Researcher: The target is the small subunit of exodeoxyribonuclease VII from an unclassified Elusimicrobiota bacterium, possibly just one domain. Its site is a long, mostly helical surface, with hydrophobic residues flanked by charged ones.

The target sequence is: MSCNNKDVGEVLVNEKISYSESFEELSKILDSIEGENVEIDSLALKVKRATELIKILRNKLKKTETEIKEIVKEFEEV

The starting minibinder, 94 residues long, is: GKRSKRRKRLFRQIIKIAKNLIREAPEEFGDPDDTEEFDDASEEVDFLLEILANGNFPDPDGFFSKLARVIRKLIKILMKKAEKKFKKLKKLLK

Modeller: Every structure and binding outcome here is predicted, and none is measured. The binder meets the target mainly through its first and third helices.

Researcher: Take Ser65 to Arg, Lys85 to Asn and Leu93 to Tyr, in the third helix.

Modeller: Ser65 grazes target Glu36, Lys85 touches target Leu61 and pairs with Glu65, and Leu93 meets target Ile68. Predicted binding is greatly reduced, with no reliable placement, so the parent sequence stays. Losing the salt bridge may contribute.

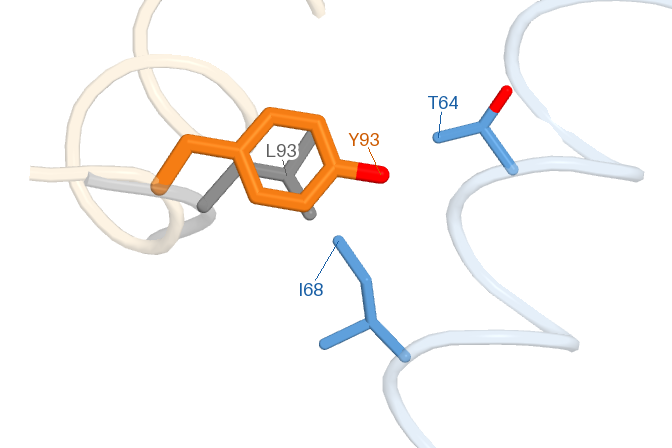
Leu93 to Tyr near target Thr64 and Ile68, with the old side chain gray, the new one orange and target residues blue. Throughout, dashed lines are the polar contacts of just the one model drawn; the description keeps to bonds found in a majority of the models.

Researcher: What about Leu21 to Met, Glu27 to Leu and Phe86 to Lys?

Modeller: First-helix Leu21 touches target Ile54, loop residue Glu27 has no steady partner, and Phe86 meets target Tyr19 and Leu61. The mutant comes out ahead in the prediction and becomes the parent sequence. Lys86 keeps both partners, Met21 makes only glancing contacts, and Leu27 stays free. Binder Arg72 trades a backbone hydrogen bond for a salt bridge with target Glu34, which may help.

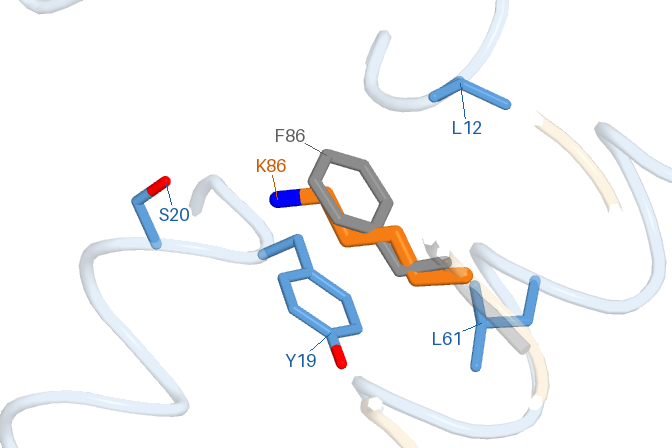
Phe86 to Lys beside target Tyr19 and Leu61.

Researcher: And Gln13 to Asp, Ile14 to Leu and Phe29 to Arg?

Modeller: In the first helix, Gln13 lacks a steady contact and Ile14 rests on target Leu43 and Ala44. Loop residue Phe29 covers target Ile54, Arg58 and Leu61. This falls far behind in the prediction, without a dependable pose, and is dropped. Arginine may be repelled by target Arg58, or leucine may fit poorly.

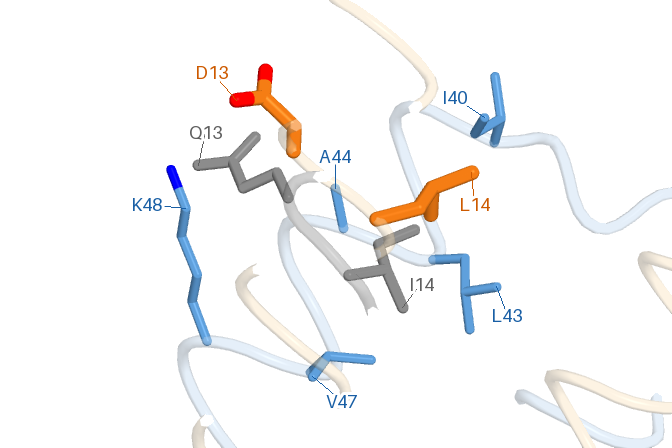
Ile14 to Leu and Gln13 to Asp, overlaid on the earlier pose near target Leu43, Ala44 and Val47.

Researcher: Arg7 to Tyr, Ile51 to Lys and Glu83 to Lys?

Modeller: Arg7 brushes target Ile40, second-helix Ile51 has no steady target contact, and Glu83 hydrogen-bonds to target Tyr19 and touches Phe23. Predicted binding is sharply reduced, so none is kept. No trustworthy complex emerges. Lys83 may spoil the hydrogen bonding, or Lys51 may disturb the binder's fold.

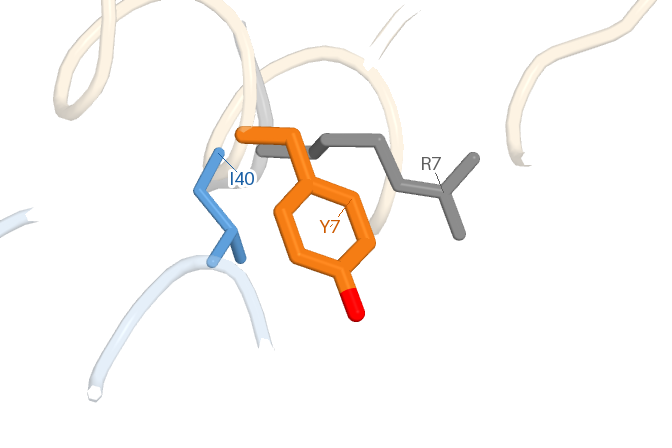
Arg7 to Tyr, overlaid on the earlier pose near target Ile40.

Researcher: How about Ile17 to Glu, Lys76 to Ala and Leu92 to Tyr?

Modeller: The old residues touch target Val47, Leu30 and Ile68, respectively. The prediction puts this mutant far behind, its placement uncertain, and it is discarded. A charge beside hydrophobic Val47 could be costly, as could alanine's shorter reach.

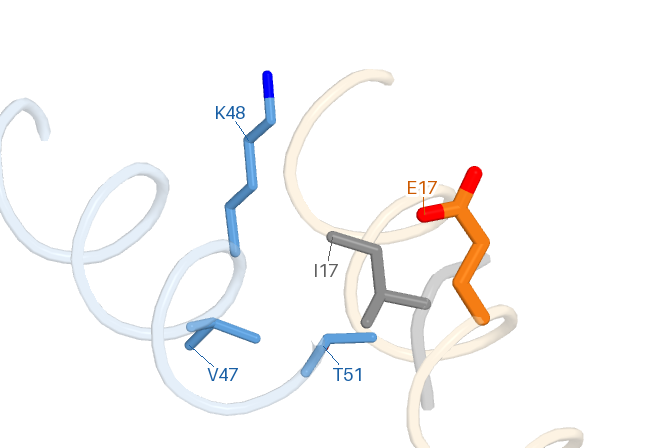
Ile17 to Glu near target Val47, Lys48 and Thr51.

Researcher: Leu78 to Asn, Ala82 to Leu and Leu89 to Ile, along the third helix?

Modeller: Leu78 meets target Ile54, Ala82's backbone hydrogen-bonds to target Tyr19, and Leu89 touches target Leu61, Thr64, Glu65 and Ile68. Predicted binding is improved, giving a new parent sequence. Leu82 keeps the bond and reaches target Leu57, Arg58 and Leu61. Asn78 retains Ile54, while Ile89 retains only Leu61 and Glu65. Filling the space beside alanine plausibly outweighs the lost contacts, though no mutation is isolated.

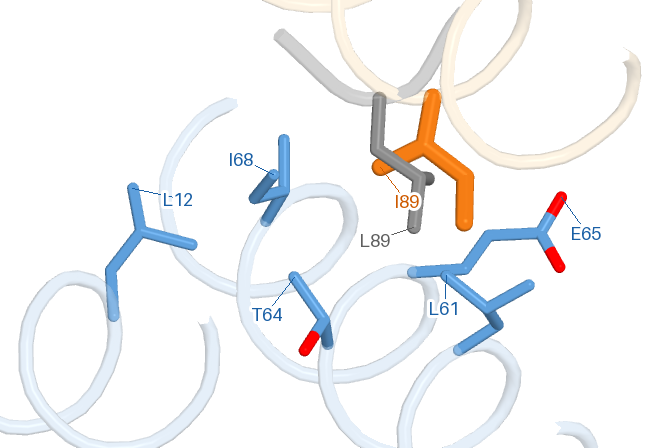
Leu89 to Ile among target Leu61, Thr64, Glu65 and Ile68.

Researcher: Met21 to Phe, Arg72 to Tyr and Ile89 to Val?

Modeller: Met21 skims target Val47, Thr51 and Ile54; Arg72 lies against target Leu30, Ile33 and Glu34; Ile89 touches target Leu61 and Glu65. The mutant comes out behind in the prediction and is dropped. Phe21 settles on Ile54, but Tyr72 loses Ile33 and Val89 exchanges Leu61 for target Thr64. A rigid ring may suit position 72 less than flexible arginine.

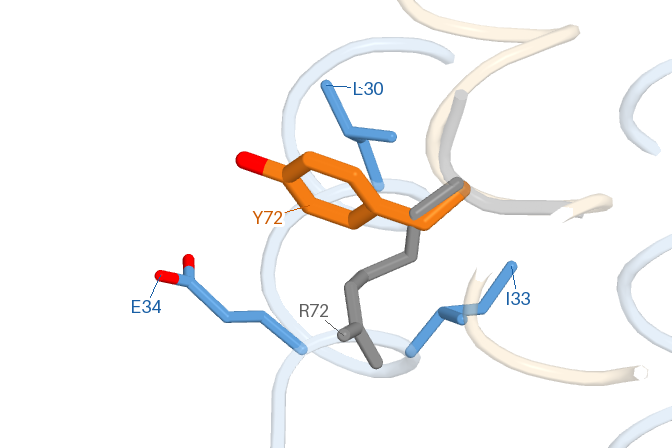
Arg72 to Tyr beside target Leu30, Ile33 and Glu34.

Researcher: What of Ala25 to Glu, Ile71 to Arg and Met79 to Trp?

Modeller: Ala25 grazes target Arg58, Ile71 meets target Val47, and Met79 nestles against target Phe23, Leu26 and Ser27. Predicted binding is greatly reduced, with no reliable docking, so the parent sequence stands. Burying a charge or a bulky ring could disrupt this hydrophobic stretch.

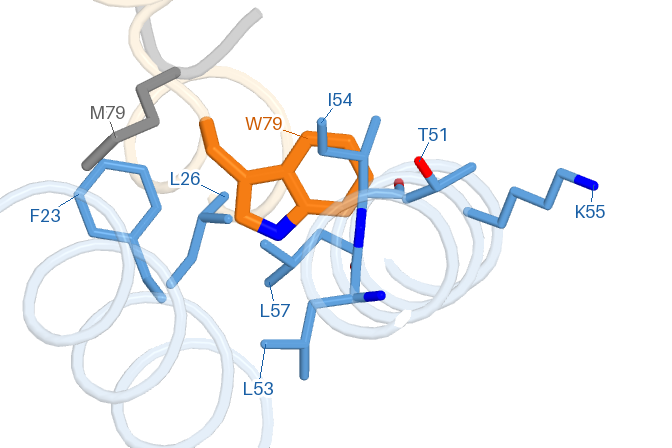
Met79 to Trp, overlaid on the earlier pose near target Phe23, Leu26 and Ile54.

Researcher: Arg72 to Ile, Met79 to Leu and Leu92 to Tyr?

Modeller: Arg72 and Met79 sit as just described, and Leu92 touches target Ile68 and Lys69. Predicted binding is reduced, and nothing carries forward. Ile72 and Tyr92 keep their partners, but Leu79 loses target Ser27, and binder Glu83 loses a hydrogen bond to target Tyr19. Unbranched methionine may fit here more easily.

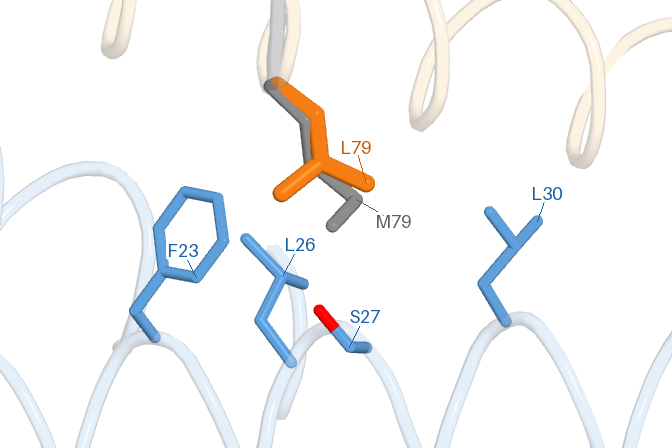
Met79 to Leu near target Phe23, Leu26 and Ser27.

Researcher: Glu24 to Phe, Ala68 to Leu and Lys76 to Arg?

Modeller: First-helix Glu24 brushes target Lys55 and Arg58. On the third helix, Ala68 skims target Ile33 and Leu43, and Lys76 touches target Leu30. This comes out ahead in the prediction and becomes the parent sequence. Phe24 covers target Thr51, Ile54, Lys55 and Arg58, Leu68 meets target Val38 and Leu43, and Arg76 adds a salt bridge to target Glu34. Fuller packing and charge pairing may both contribute.

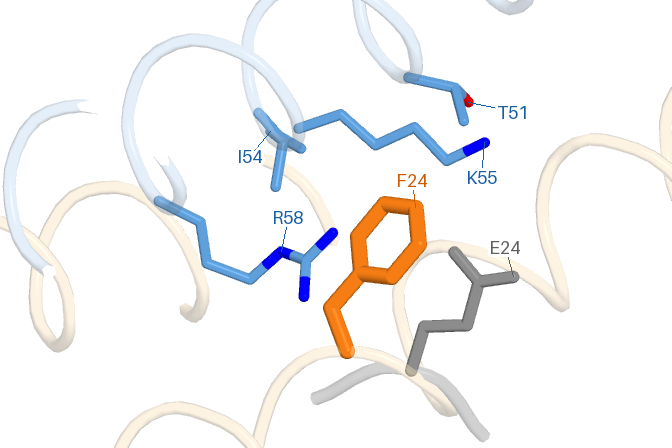
Glu24 to Phe beside target Thr51, Ile54, Lys55 and Arg58.

Researcher: And Phe64 to Tyr with Leu68 to Ile?

Modeller: Both old residues touch target Val38 and Leu43, and Phe64 also meets target Ile40. Predicted binding is essentially unchanged, so the parent sequence stays. Tyr64 adds hydrogen bonds to the target backbone at Val38 and Glu39, while Ile68 swaps Val38 for target Ile33. The new bonds may merely replace bonds to water.

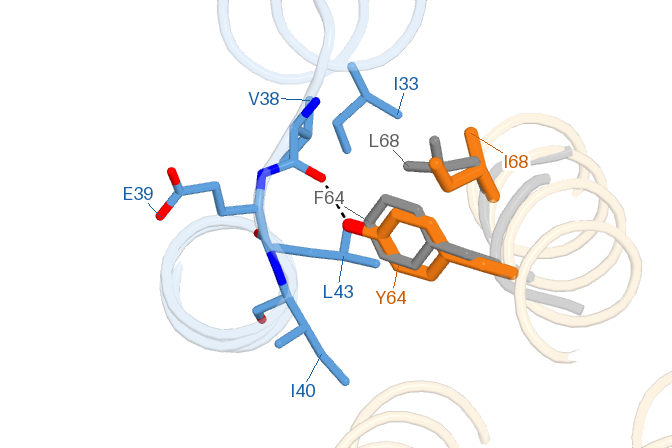
Phe64 to Tyr and Leu68 to Ile near target Ile33, Val38, Glu39 and Leu43.

Researcher: Ile14 to Phe with Ile17 to Thr?

Modeller: Ile14 contacts target Ile40, Leu43, Ala44 and Val47, sharing Val47 with binder Ile17. The pair lands far behind in the prediction and is rejected. Thr17 keeps Val47, but Phe14 loses it, and some contacts elsewhere disappear. The ring may wedge the helices apart, although threonine could share the blame.

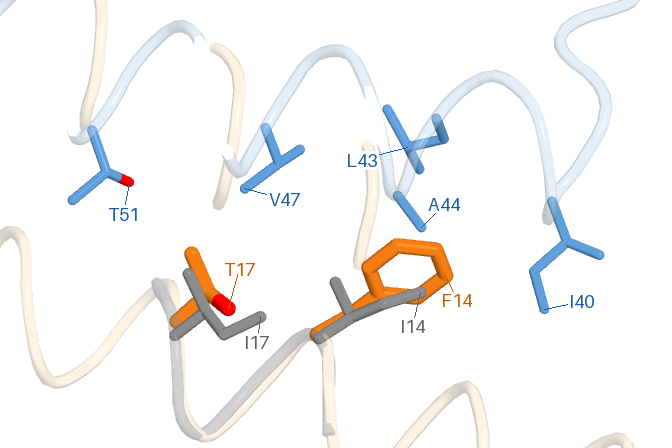
Ile14 to Phe and Ile17 to Thr near target Leu43 and Val47, with the old binder overlaid on the new pose.

Researcher: Leu10 to Lys and Glu28 to Ser?

Modeller: First-helix Leu10 touches target Ile40, and loop residue Glu28 forms salt bridges with target Arg58 and Lys62. The mutant comes out about level in the prediction and is not adopted. Lys10 keeps Ile40 and pairs with target Asp41, while Ser28 loses contact, so gain and loss may cancel.

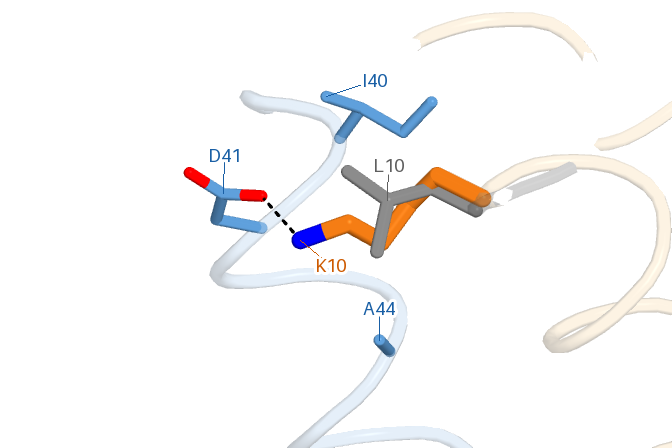
Leu10 to Lys beside target Ile40 and Asp41.

Researcher: What about Ala18 to Ile, Ile89 to Val and Leu93 to Val?

Modeller: Ala18 grazes target Val47, Ile89 meets target Leu61 and Glu65, and Leu93 touches target Ile68. Predicted binding is about unchanged, leaving the parent sequence in place. Ile18 and Val93 keep similar contacts, and Val89 again shifts from Leu61 to target Thr64. These positions seem to tolerate modest changes in size.

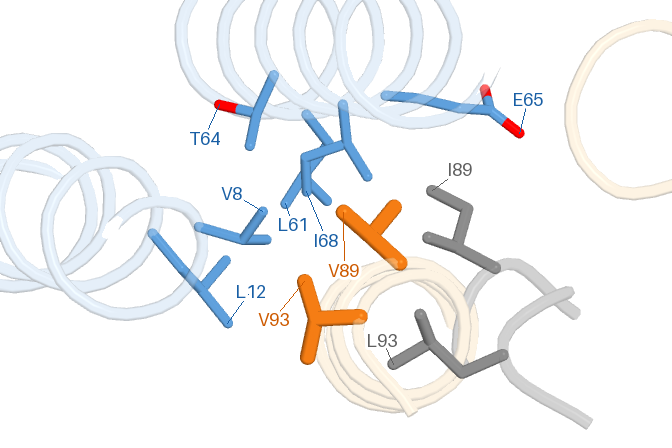
Ile89 to Val and Leu93 to Val near target Leu61, Thr64 and Ile68.

Researcher: Ile14 to Phe, Ile75 to Met and Lys85 to His?

Modeller: Ile14 sits as before, Ile75 contacts target Leu26, Leu30 and Ala50, and Lys85 touches target Leu61 and pairs with Glu65. Predicted binding is heavily reduced, with no credible placement, and the mutant is dropped. Phe14 is again a suspect, but altered packing at 75 or a lost salt bridge could also matter.

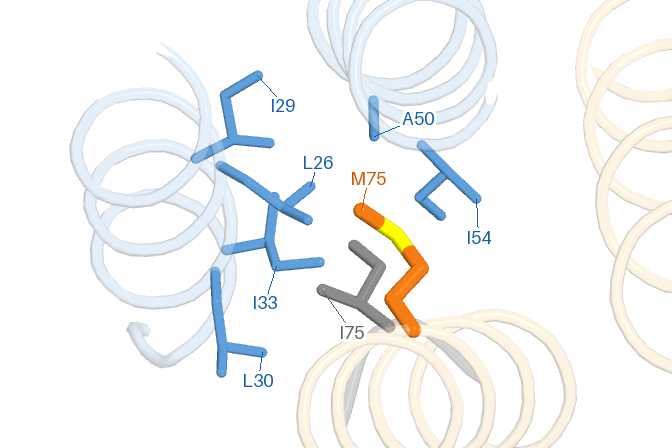
Ile75 to Met, overlaid on the earlier pose near target Leu26, Leu30 and Ala50.

Researcher: Phe24 to His and Leu67 to Tyr?

Modeller: Phe24 spans target Thr51, Ile54, Lys55 and Arg58, while third-helix Leu67 touches target Leu43. This comes out far behind in the prediction and is set aside. His24 only brushes Arg58. Tyr67 keeps Leu43, but binder Phe64 and Leu68 lose target Val38. A smaller, more polar ring at 24 and extra bulk at 67 may loosen both patches.

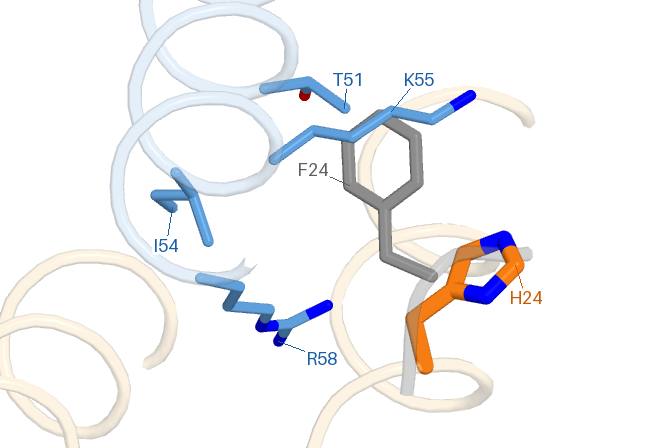
Phe24 to His near target Thr51, Ile54, Lys55 and Arg58.

Researcher: Ile17 to Asn and Asn20 to Met, in the first helix?

Modeller: Ile17 rests on target Val47, and Asn20 skims target Thr51. Predicted binding is improved, making this the parent sequence. Asn17 contacts target Val47, Lys48 and Thr51 and hydrogen-bonds to Thr51, which Met20 also lies against. Asparagine may suit this edge by offering a bond that threonine does not make, without glutamate's charge, though Met20 may share the credit.

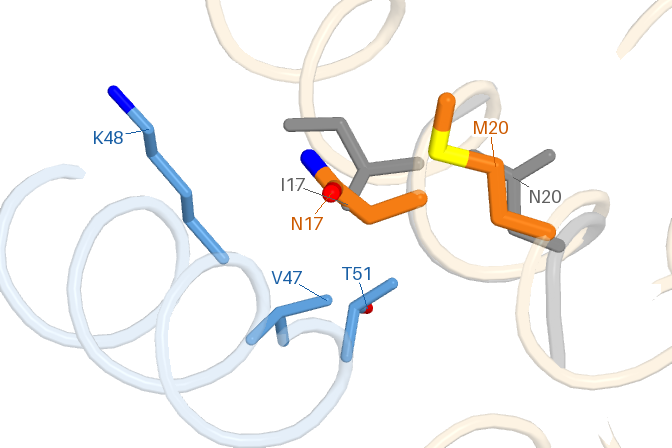
Ile17 to Asn and Asn20 to Met beside target Val47, Lys48 and Thr51.

Researcher: And Leu10 to Arg with Leu68 to Val?

Modeller: Leu10 touches target Ile40 and Asp41, and Leu68 meets target Ile33, Val38 and Leu43. Predicted binding is reduced, so neither is kept. Arg10 gains a salt bridge to Asp41 as binder Arg6 loses its own, and Val68 only grazes Ile33 and Leu43. Valine is probably too short for this patch.

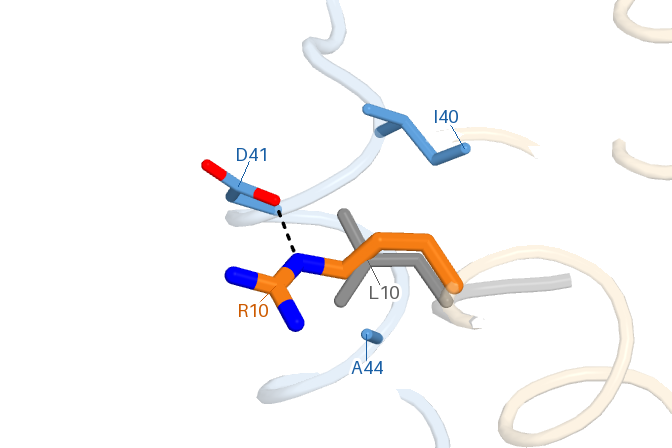
Leu10 to Arg beside target Ile40 and Asp41.

Researcher: Which design is best overall?

Modeller: The current parent sequence, which is far ahead of the start in the prediction. It carries Asn17, Met20, Met21, Phe24, Leu27, Leu68, Arg76, Asn78, Leu82, Lys86 and Ile89.

Its sequence is: GKRSKRRKRLFRQIIKNAKMMIRFAPLEFGDPDDTEEFDDASEEVDFLLEILANGNFPDPDGFFSKLLRVIRKLIRINMKKLEKKKKKIKKLLK

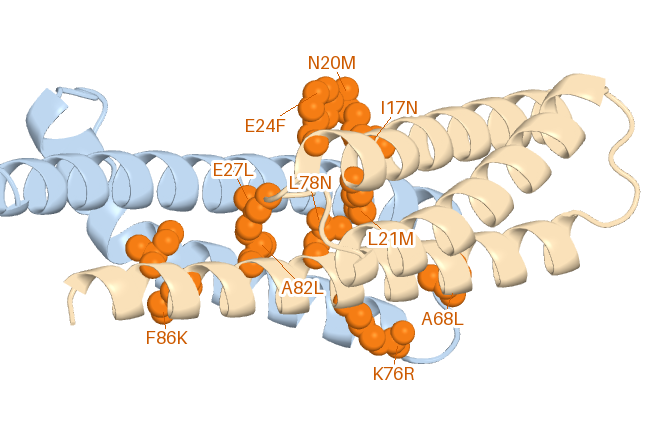
The whole final complex, with the target pale blue, the binder pale orange and side chains that differ from the start as orange spheres.

Researcher: What does this target want from a binder?

Modeller: The predictions favor continuous hydrophobic packing along the third helix: Phe64 and Leu68 against target Val38 and Leu43, Ile71 against target Val47, Ile75 and Met79 around target Leu26, and Leu82 against target Leu57 and Leu61. On the first helix, they favor Ile14, with Asn17 and Met20 beside target Thr51. Phe24 belongs to the favored set too, although its final modelled contact is a backbone hydrogen bond to target Arg58.

At the edges, they favor binder Arg6, Arg76 and Lys85 opposite target Asp41, Glu34 and Glu65, respectively, along with arginine at 72 and binder Glu83 bonded to target Tyr19. Because the mutations come in groups, individual effects remain inferences. Still, the predictions argue against large rings at binder positions 14 and 79, charges at 17 and 71, and a short side chain at 68.